Side-chain substitutions in a minibinder against a HicA family toxin

The target, a type II toxin-antitoxin HicA family toxin from Bacteroidota: MRITRNTQEKLQTILKDQGYSIRYEKGNFKGGYCVVQAQKMIIINKFHPLESKIGTLAEIIRDLEIDESALTPDQIKLVAQCKAEVA

The starting binder, 92 residues: GLMTVKEVIKELKKIADELEKVAKKSKDEEKYMLTVVFLRGVIEDMKENPENVELIQDLEKGEIVIKVGGKEDPVNKKKLKKLIKKLEKEVQ

Structure prediction before any mutation:
């Protein structure tokens, strides 16, 4: 999987379409997802390098049950790439 | 009653600080620290653009929907306070 801002944007689109809100925040944390009042929330460390941000987004996709029925072929392929990577 | 933006900021900061204290003693620290980061992020958004903040408050449910720059972030004070009390018991 290529480490580009385009890849980052594609992963974000998949997660947003699954109902997740994504926030980029400062702090000393690895990042991940949480549920605040049934709102699906993803928190990414704003100051991590692009590779780490993409890695966190991909890890979240691996952990989730993604509904592929609404995904494009390119998105399905990208989800498969995330699931093939070792956590 | 209904709270102003400044009062919501103060209340959420208090909740975030209390949650952080108990989260650091919890076996699920990382999970609850993400909620602390979220709350502090919403507070920062409000402080940066106080004139563009909309608050929709349900006093009976204890819910505040915070709208800043097209983002909507629901926060339930009652549920967060209950979570803090639950965590306080677990870390005793």
């Amino acid at each position: 999987m290529r480490i580009t801002r385009n890849t980052q944007e594609k992963l974000q689109t998949i997660l947003k379409d699954q109902g997740y809100s994504i926030r980029y925040e400062k702090g000393n944390f690895k990042g991940g997802y949480c549920v605040v009042q049934a709102q699906k929330m993803i928190i990414i460390n704003k100051f991590h390098p692009l590779e780490s941000k993409i890695g966190t987004l991909a890890e979240i996709i691996r952990d989730l049950e993604i509904d592929e029925s609404a995904l494009t072929p390119d998105q399905i392929k990208l989800v498969a790439q995330c699931k093939a990577e070792v956590a | 009653g209904l709270m102003t933006v400044k009062e919501v900021i103060k209340e959420l900061k208090k909740i975030a600080d209390e949650l952080e204290k108990v989260a650091k003693k919890s076996k699920d620290e990382e999970k609850y620290m993400l909620t602390v980061v979220f709350l502090r992020g919403v507070i920062e958004d409000m402080k940066e653009n106080p004139e563009n903040v909309e608050l929709i408050q349900d006093l009976e449910k204890g819910e505040i929907v915070i709208k800043v720059g097209g983002k909507e972030d629901p926060v339930n004070k009652k549920k967060l306070k209950k979570l803090i009390k639950k965590l306080e018991k677990e870390v005793q």

The site covered target strand residues Ser21 to Arg23, Glu25, Gly32 to Cys34, Val36, Gln39 and Met41 to Ile43, plus loop residues Phe29, Lys30 and Gln37. The binder initially met it with helix 2 and strand 3. Every structure and effect described here came from a computational prediction, and none was measured.

The first variant was Leu34→Val/Lys71→Gln. Leu34, on helix 2, had packed against target Phe29, Gly31, Gly32, Cys34 and Ile43, while Lys71, on strand 3, sat near the like-charged target Arg23. Predicted affinity increased, and this became the working design. The pose shifted: Val34 lay on target Gly32, Tyr33, Cys34 and Ile43, Gln71 packed on Arg23 and hydrogen-bonded to the Ile22 backbone, and binder Thr35 and Phe38 gained contacts. Less repulsion and a better-seated helix could each have contributed.

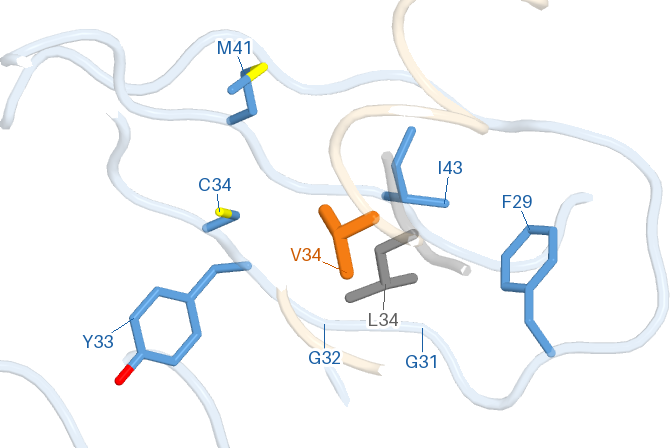
Leu34→Val near target Phe29, Cys34 and Ile43, with the old side chain gray, the new one orange and target residues blue. The close-ups each come from a single predicted structure, whose polar contacts are dashed; the discussion ignores those that don't recur across predictions.

In Glu44→Gln/Asn76→Leu/Leu83→Met, Glu44 had no steady partner, Asn76 had packed and formed a backbone hydrogen bond with target Gln39, and Leu83, on helix 3, had touched target Val36. In the presence of these substitutions, modelled binding appeared greatly diminished, with no reliable pose. Leucine may have suited the polar Gln39 poorly, but the three effects could not be separated.

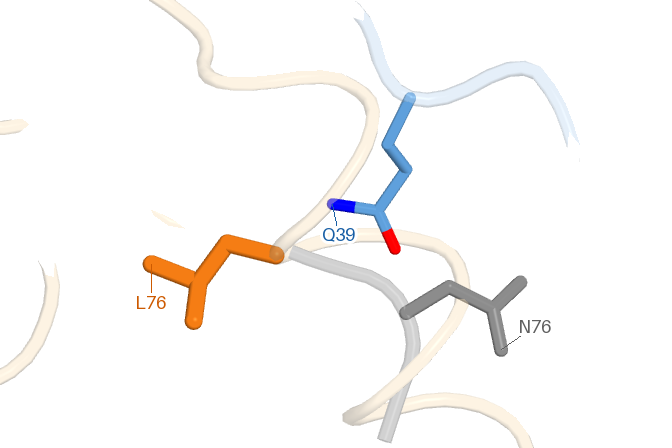
Asn76→Leu beside target Gln39, overlaid on the earlier pose.

Phe38→His/Asp73→Asn replaced a ring lying on target Ser21, Arg23, Met41 and Ile43, and an acid salt-bridged to Arg23. Introduced into this binder, the pair was a major predicted setback, and the complex could not be modelled confidently. Losing either the hydrophobic ring or the charge might explain it.

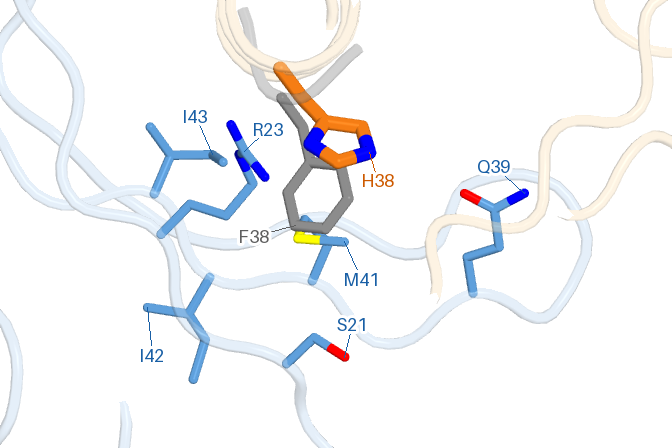
Phe38→His among target Ser21, Arg23, Met41 and Ile43.

Pro74→Ala changed a strand 3 residue whose backbone hydrogen-bonded to target Gln39. Computed affinity decreased relative to the working design. The bond survived, but binder Val34 lost target Gly32 and Tyr33, and binder Val37 lost Ile43. Proline's rigidity may have helped hold the wider interface in register.

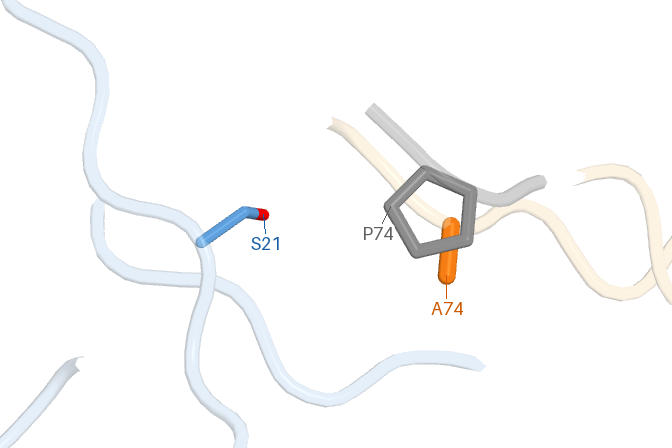
Pro74→Ala near target Ser21.

Gly41→Ala/Asp45→Ala altered two helix 2 partners of target Arg23, one through a backbone hydrogen bond and one through a salt bridge. With both present, predicted binding appeared far weaker, and no dependable pose emerged. The added methyl could have crowded the arginine just as it lost a counter-charge.

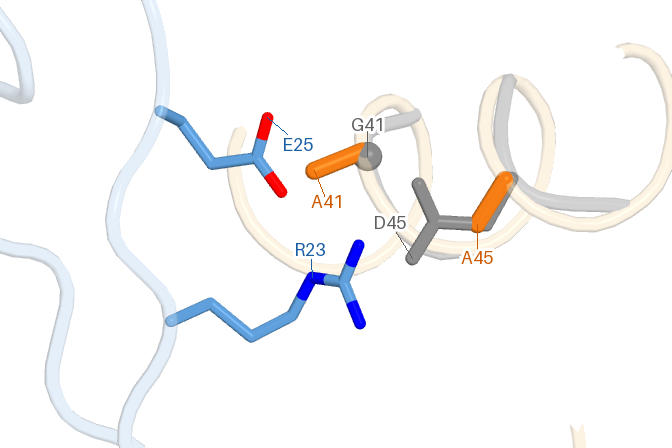
Gly41→Ala/Asp45→Ala by target Arg23 and Glu25, superimposed on the earlier pose.

Thr35→Val swapped a hydroxyl for a methyl on a helix 2 residue resting against target Met41. It was a predicted improvement for binding and was carried forward. Val35 kept Met41 and also reached target Cys34. As the two side chains are nearly the same shape, the gain probably came from presenting a nonpolar surface to these sulfur-containing residues.

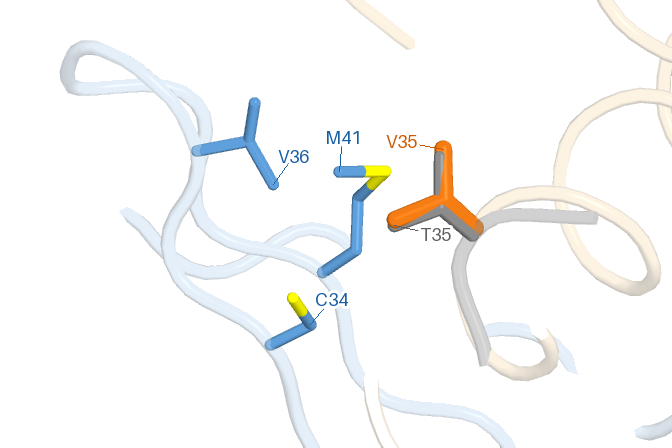
Thr35→Val with target Cys34, Val36 and Met41.

Val42→Phe enlarged a helix 2 side chain that had packed on target Arg23. Predicted affinity fell steeply. The ring only grazed Arg23 and Glu25, binder Gln71 lost both its contacts, and Asn76 lost its bond to target Gln39. The ring was probably too bulky and disturbed how strand 3 met the target.

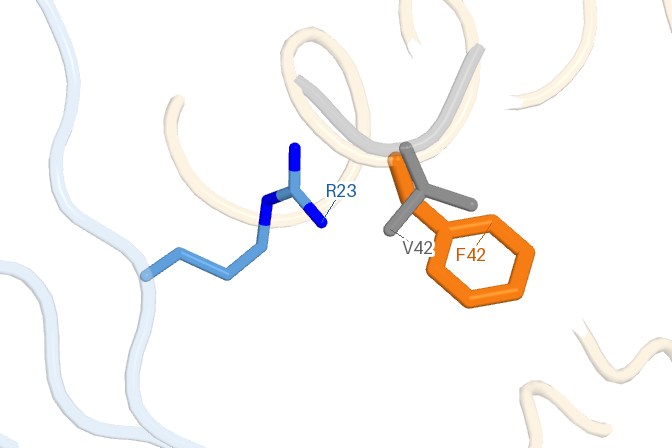
Val42→Phe beside target Arg23.

Phe38→Tyr/Val42→Thr added a hydroxyl at each of two positions touching target Arg23, the first also covering Ser21, Met41 and Ile43. In their presence, computed binding appeared severely diminished, without a trustworthy pose. Burying polar groups is costly, and either hydroxyl might have been responsible.

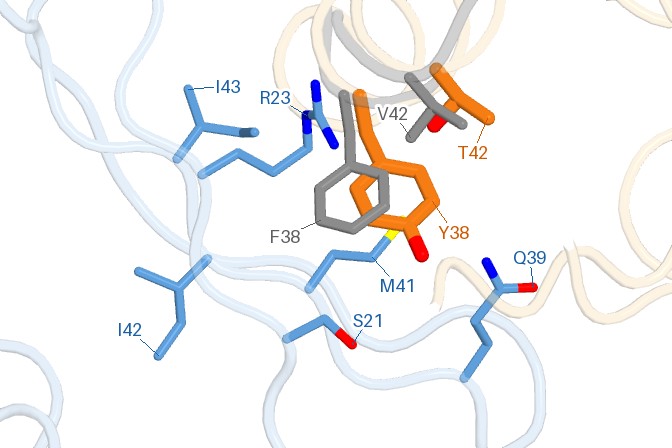
Phe38→Tyr/Val42→Thr near target Ser21, Arg23, Met41 and Ile43.

In Val42→Ile/Val68→Ile/Lys79→Glu, Val42 had rested on target Arg23, Val68 on strand 2 had no steady target contact, and Lys79 on helix 3 had touched target Gln37. The set was an improvement for predicted binding and became the working design. Ile42 and Glu79 kept the same partners, and Ile68 stayed out of the interface. Binder Leu80 gained target Val36, while Gln71 stopped packing on Arg23. Slightly fuller packing was a plausible cause, though no single substitution could be credited.

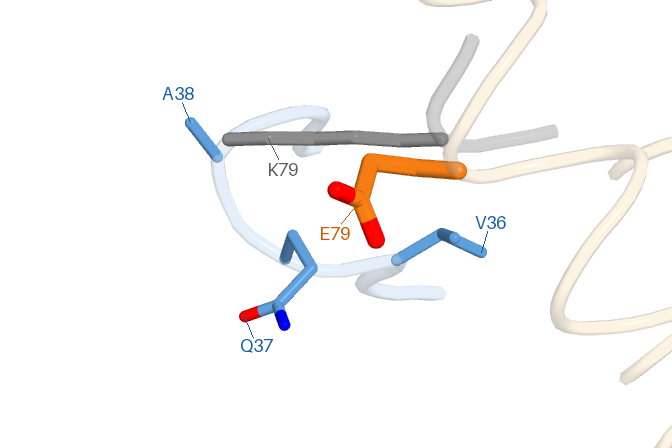
Lys79→Glu near target Val36, Gln37 and Ala38.

Lys31→Pro/Ile42→Asn/Glu79→Arg changed residues lying on target Cys34, Arg23 and Gln37, respectively. Modelled affinity dropped sharply, and the binder found no convincing placement. Proline could have distorted helix 2, and asparagine removed a hydrophobic contact, but neither was tested alone.

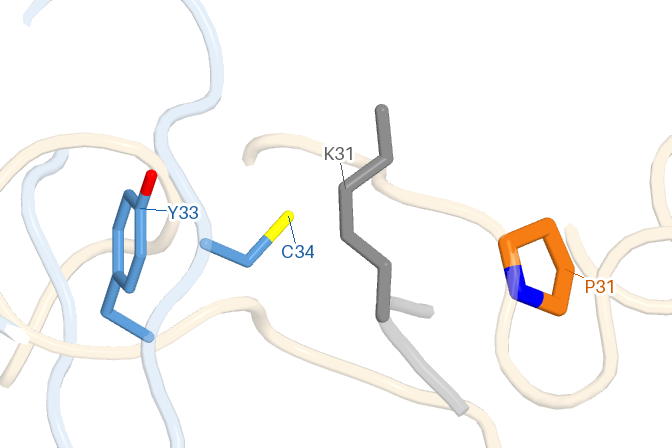
Lys31→Pro by target Tyr33 and Cys34, placed on the earlier pose.

Pro74→Ala was then tried in the current working design, where the proline only brushed target Ser21 and Gln39. With it, predicted binding appeared greatly diminished. Ala74 made a backbone hydrogen bond to Gln39, and binder Leu80 lost target Val36. Such a large cost at so light a contact again suggested a role in backbone shape.

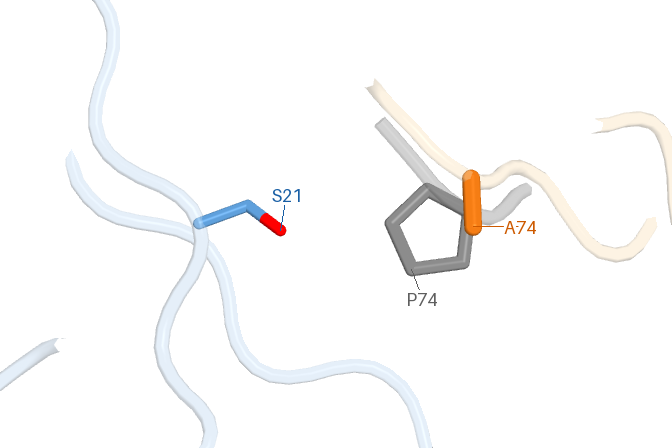
Pro74→Ala next to target Ser21.

Gln71→His/Asn76→Arg replaced the strand 3 residues hydrogen-bonded to the target Ile22 backbone and to Gln39. Together they were a severe setback for computed binding, leaving the pose uncertain. Histidine may have lacked glutamine's reach, or arginine may have been too large beside Gln39.

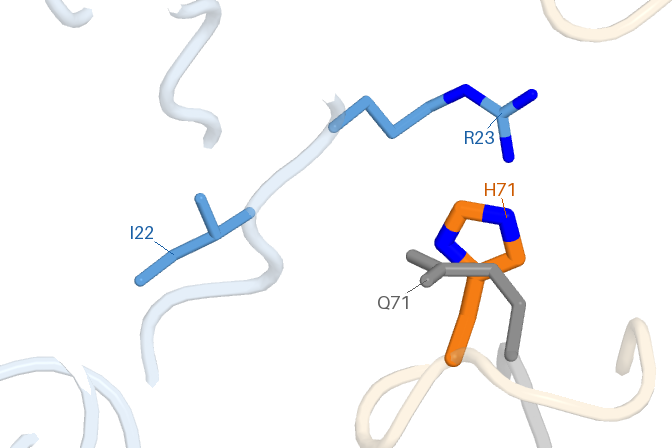
Gln71→His with target Ile22 and Arg23, overlaid on the earlier pose.

Ile42→Gln/Glu79→Ser altered the residues packed on target Arg23 and Gln37. Predicted affinity decreased greatly. Ser79 still touched Gln37, but Gln42 hardly met Arg23, binder Gln71 lost its bond to target Ile22, and Leu80 left Val36. Poorer packing at binder position 42 seemed the likelier cause, though serine may also have weakened helix 3.

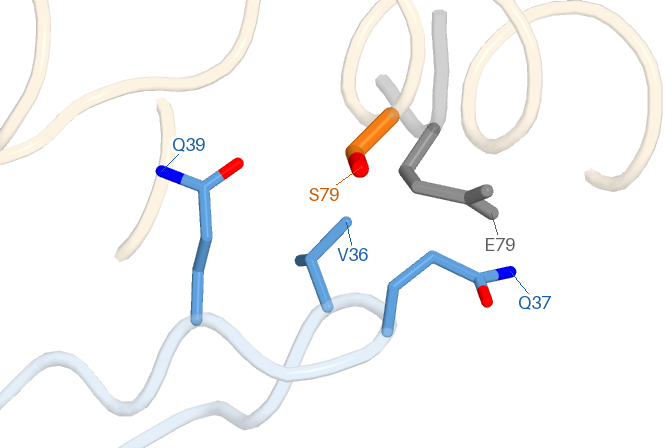
Glu79→Ser near target Val36, Gln37 and Gln39.

In Val37→Thr/Leu83→Met, Val37 on helix 2 had lain against target Glu25, Phe29 and Ile43, and Leu83 against Val36. In the presence of the pair, modelled binding appeared diminished. Both new residues kept the same partners, so the contacts did not explain the loss. A hydroxyl facing Phe29 and Ile43 was one possibility.

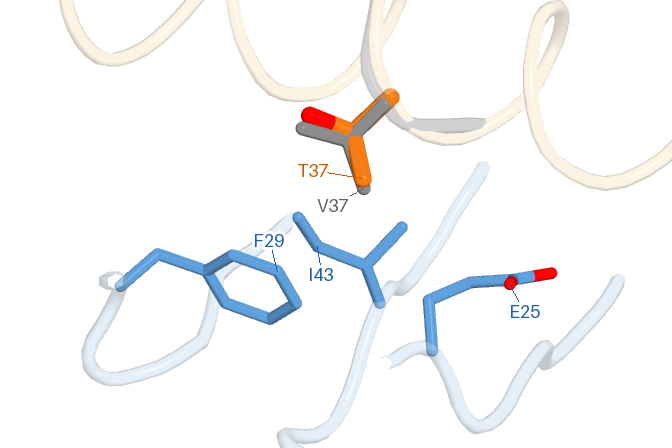
Val37→Thr against target Glu25, Phe29 and Ile43.

Val35→Thr restored the original residue where valine had touched target Cys34 and Met41. This was a large predicted setback. Thr35 held Met41 but lost Cys34, mirroring the earlier substitution and supporting a nonpolar preference here.

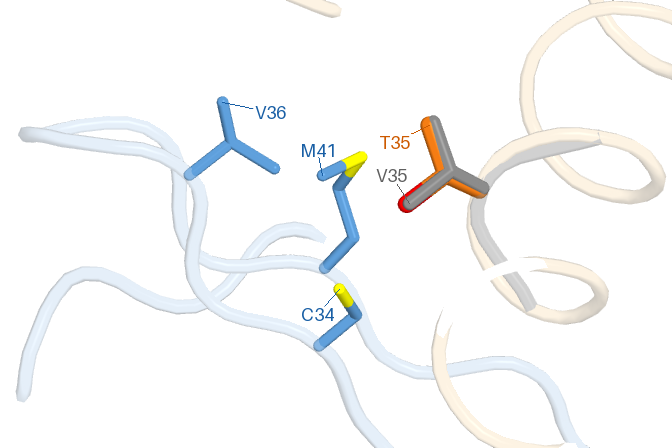
Val35→Thr with target Cys34, Val36 and Met41.

Gly41→Gln put a side chain where the binder backbone had hydrogen-bonded to target Arg23. Computed affinity fell far below that of the working design. The bond disappeared, and Gln41 packed on target Glu25, which binder Val37 no longer reached. Asp73 also stopped packing on Arg23. Glycine probably allowed a close approach that a side chain blocked.

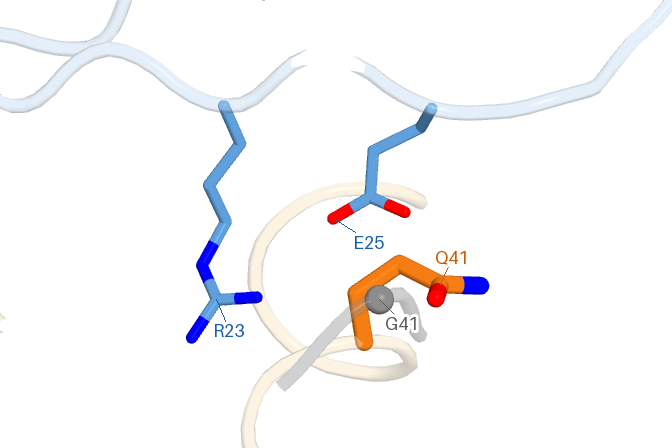
Gly41→Gln near target Arg23 and Glu25.

Glu79→His changed the helix 3 residue lying on target Gln37. With histidine there, predicted binding appeared essentially unaffected, and glutamate was kept. His79 made the same contact, suggesting that a negative charge was not required.

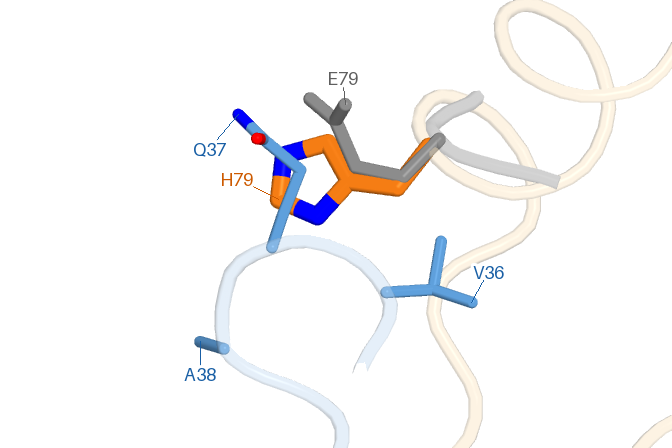
Glu79→His by target Val36, Gln37 and Ala38.

In Val37→Leu/Gly41→Ala/Leu80→Val, Val37 had touched target Glu25, Phe29 and Ile43, Gly41 had bonded to Arg23, and Leu80 had packed on Val36. The combination was a major setback for predicted binding. Leu37 lost Glu25, Val80 scarcely reached Val36, and Ala41 packed on Arg23 and Glu25 without the hydrogen bond. That last change echoed Gly41→Gln, although all three could have contributed.

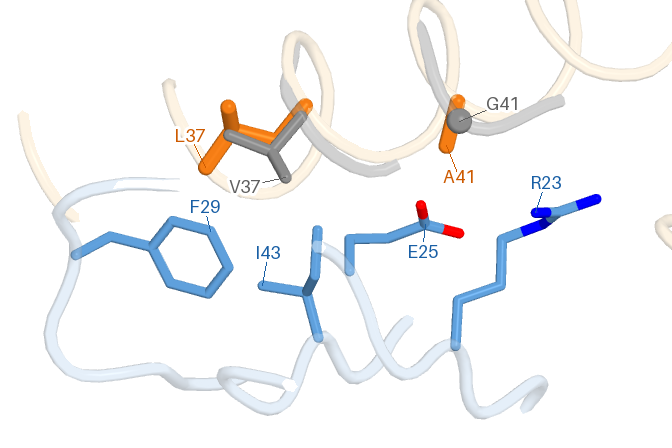
Val37→Leu/Gly41→Ala among target Arg23, Glu25, Phe29 and Ile43.

The best design overall carried Leu34→Val/Thr35→Val/Val42→Ile/Val68→Ile/Lys71→Gln/Lys79→Glu. It was predicted to bind far better than the starting binder, with a confidently modelled interface.

Its sequence: GLMTVKEVIKELKKIADELEKVAKKSKDEEKYMVVVVFLRGIIEDMKENPENVELIQDLEKGEIVIKIGGQEDPVNKKELKKLIKKLEKEVQ

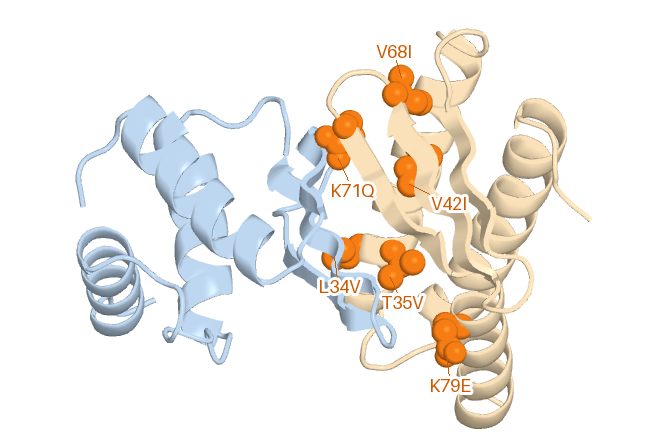
The final complex, with the target pale blue, the binder pale orange and side chains that differ from the start as orange spheres.

For this target, the predictions favored a nonpolar helix 2 face, with valines at binder positions 34, 35 and 37 and Phe38 covering target Phe29, Cys34, Met41 and Ile43. The evidence was cleanest for valine over threonine at 35. Around target Arg23, they favored Gly41 for its backbone hydrogen bond, a branched aliphatic residue at 42, and salt bridges from Asp45 and Asp73, although the acids were only replaced alongside other substitutions.

On strand 3, the preferred design kept Pro74, with the neutral amides Gln71 and Asn76 meeting target Ile22 and Gln39. On helix 3, Leu80 and Leu83 covered target Val36, while position 79 accepted either glutamate or histidine. The predictions argued most directly against threonine at 35, a side chain at 41, an aromatic ring at 42 and alanine in place of Pro74. From combined substitutions alone, they also argued against polar groups at 37, 38 and 42 and a positive charge near target Arg23.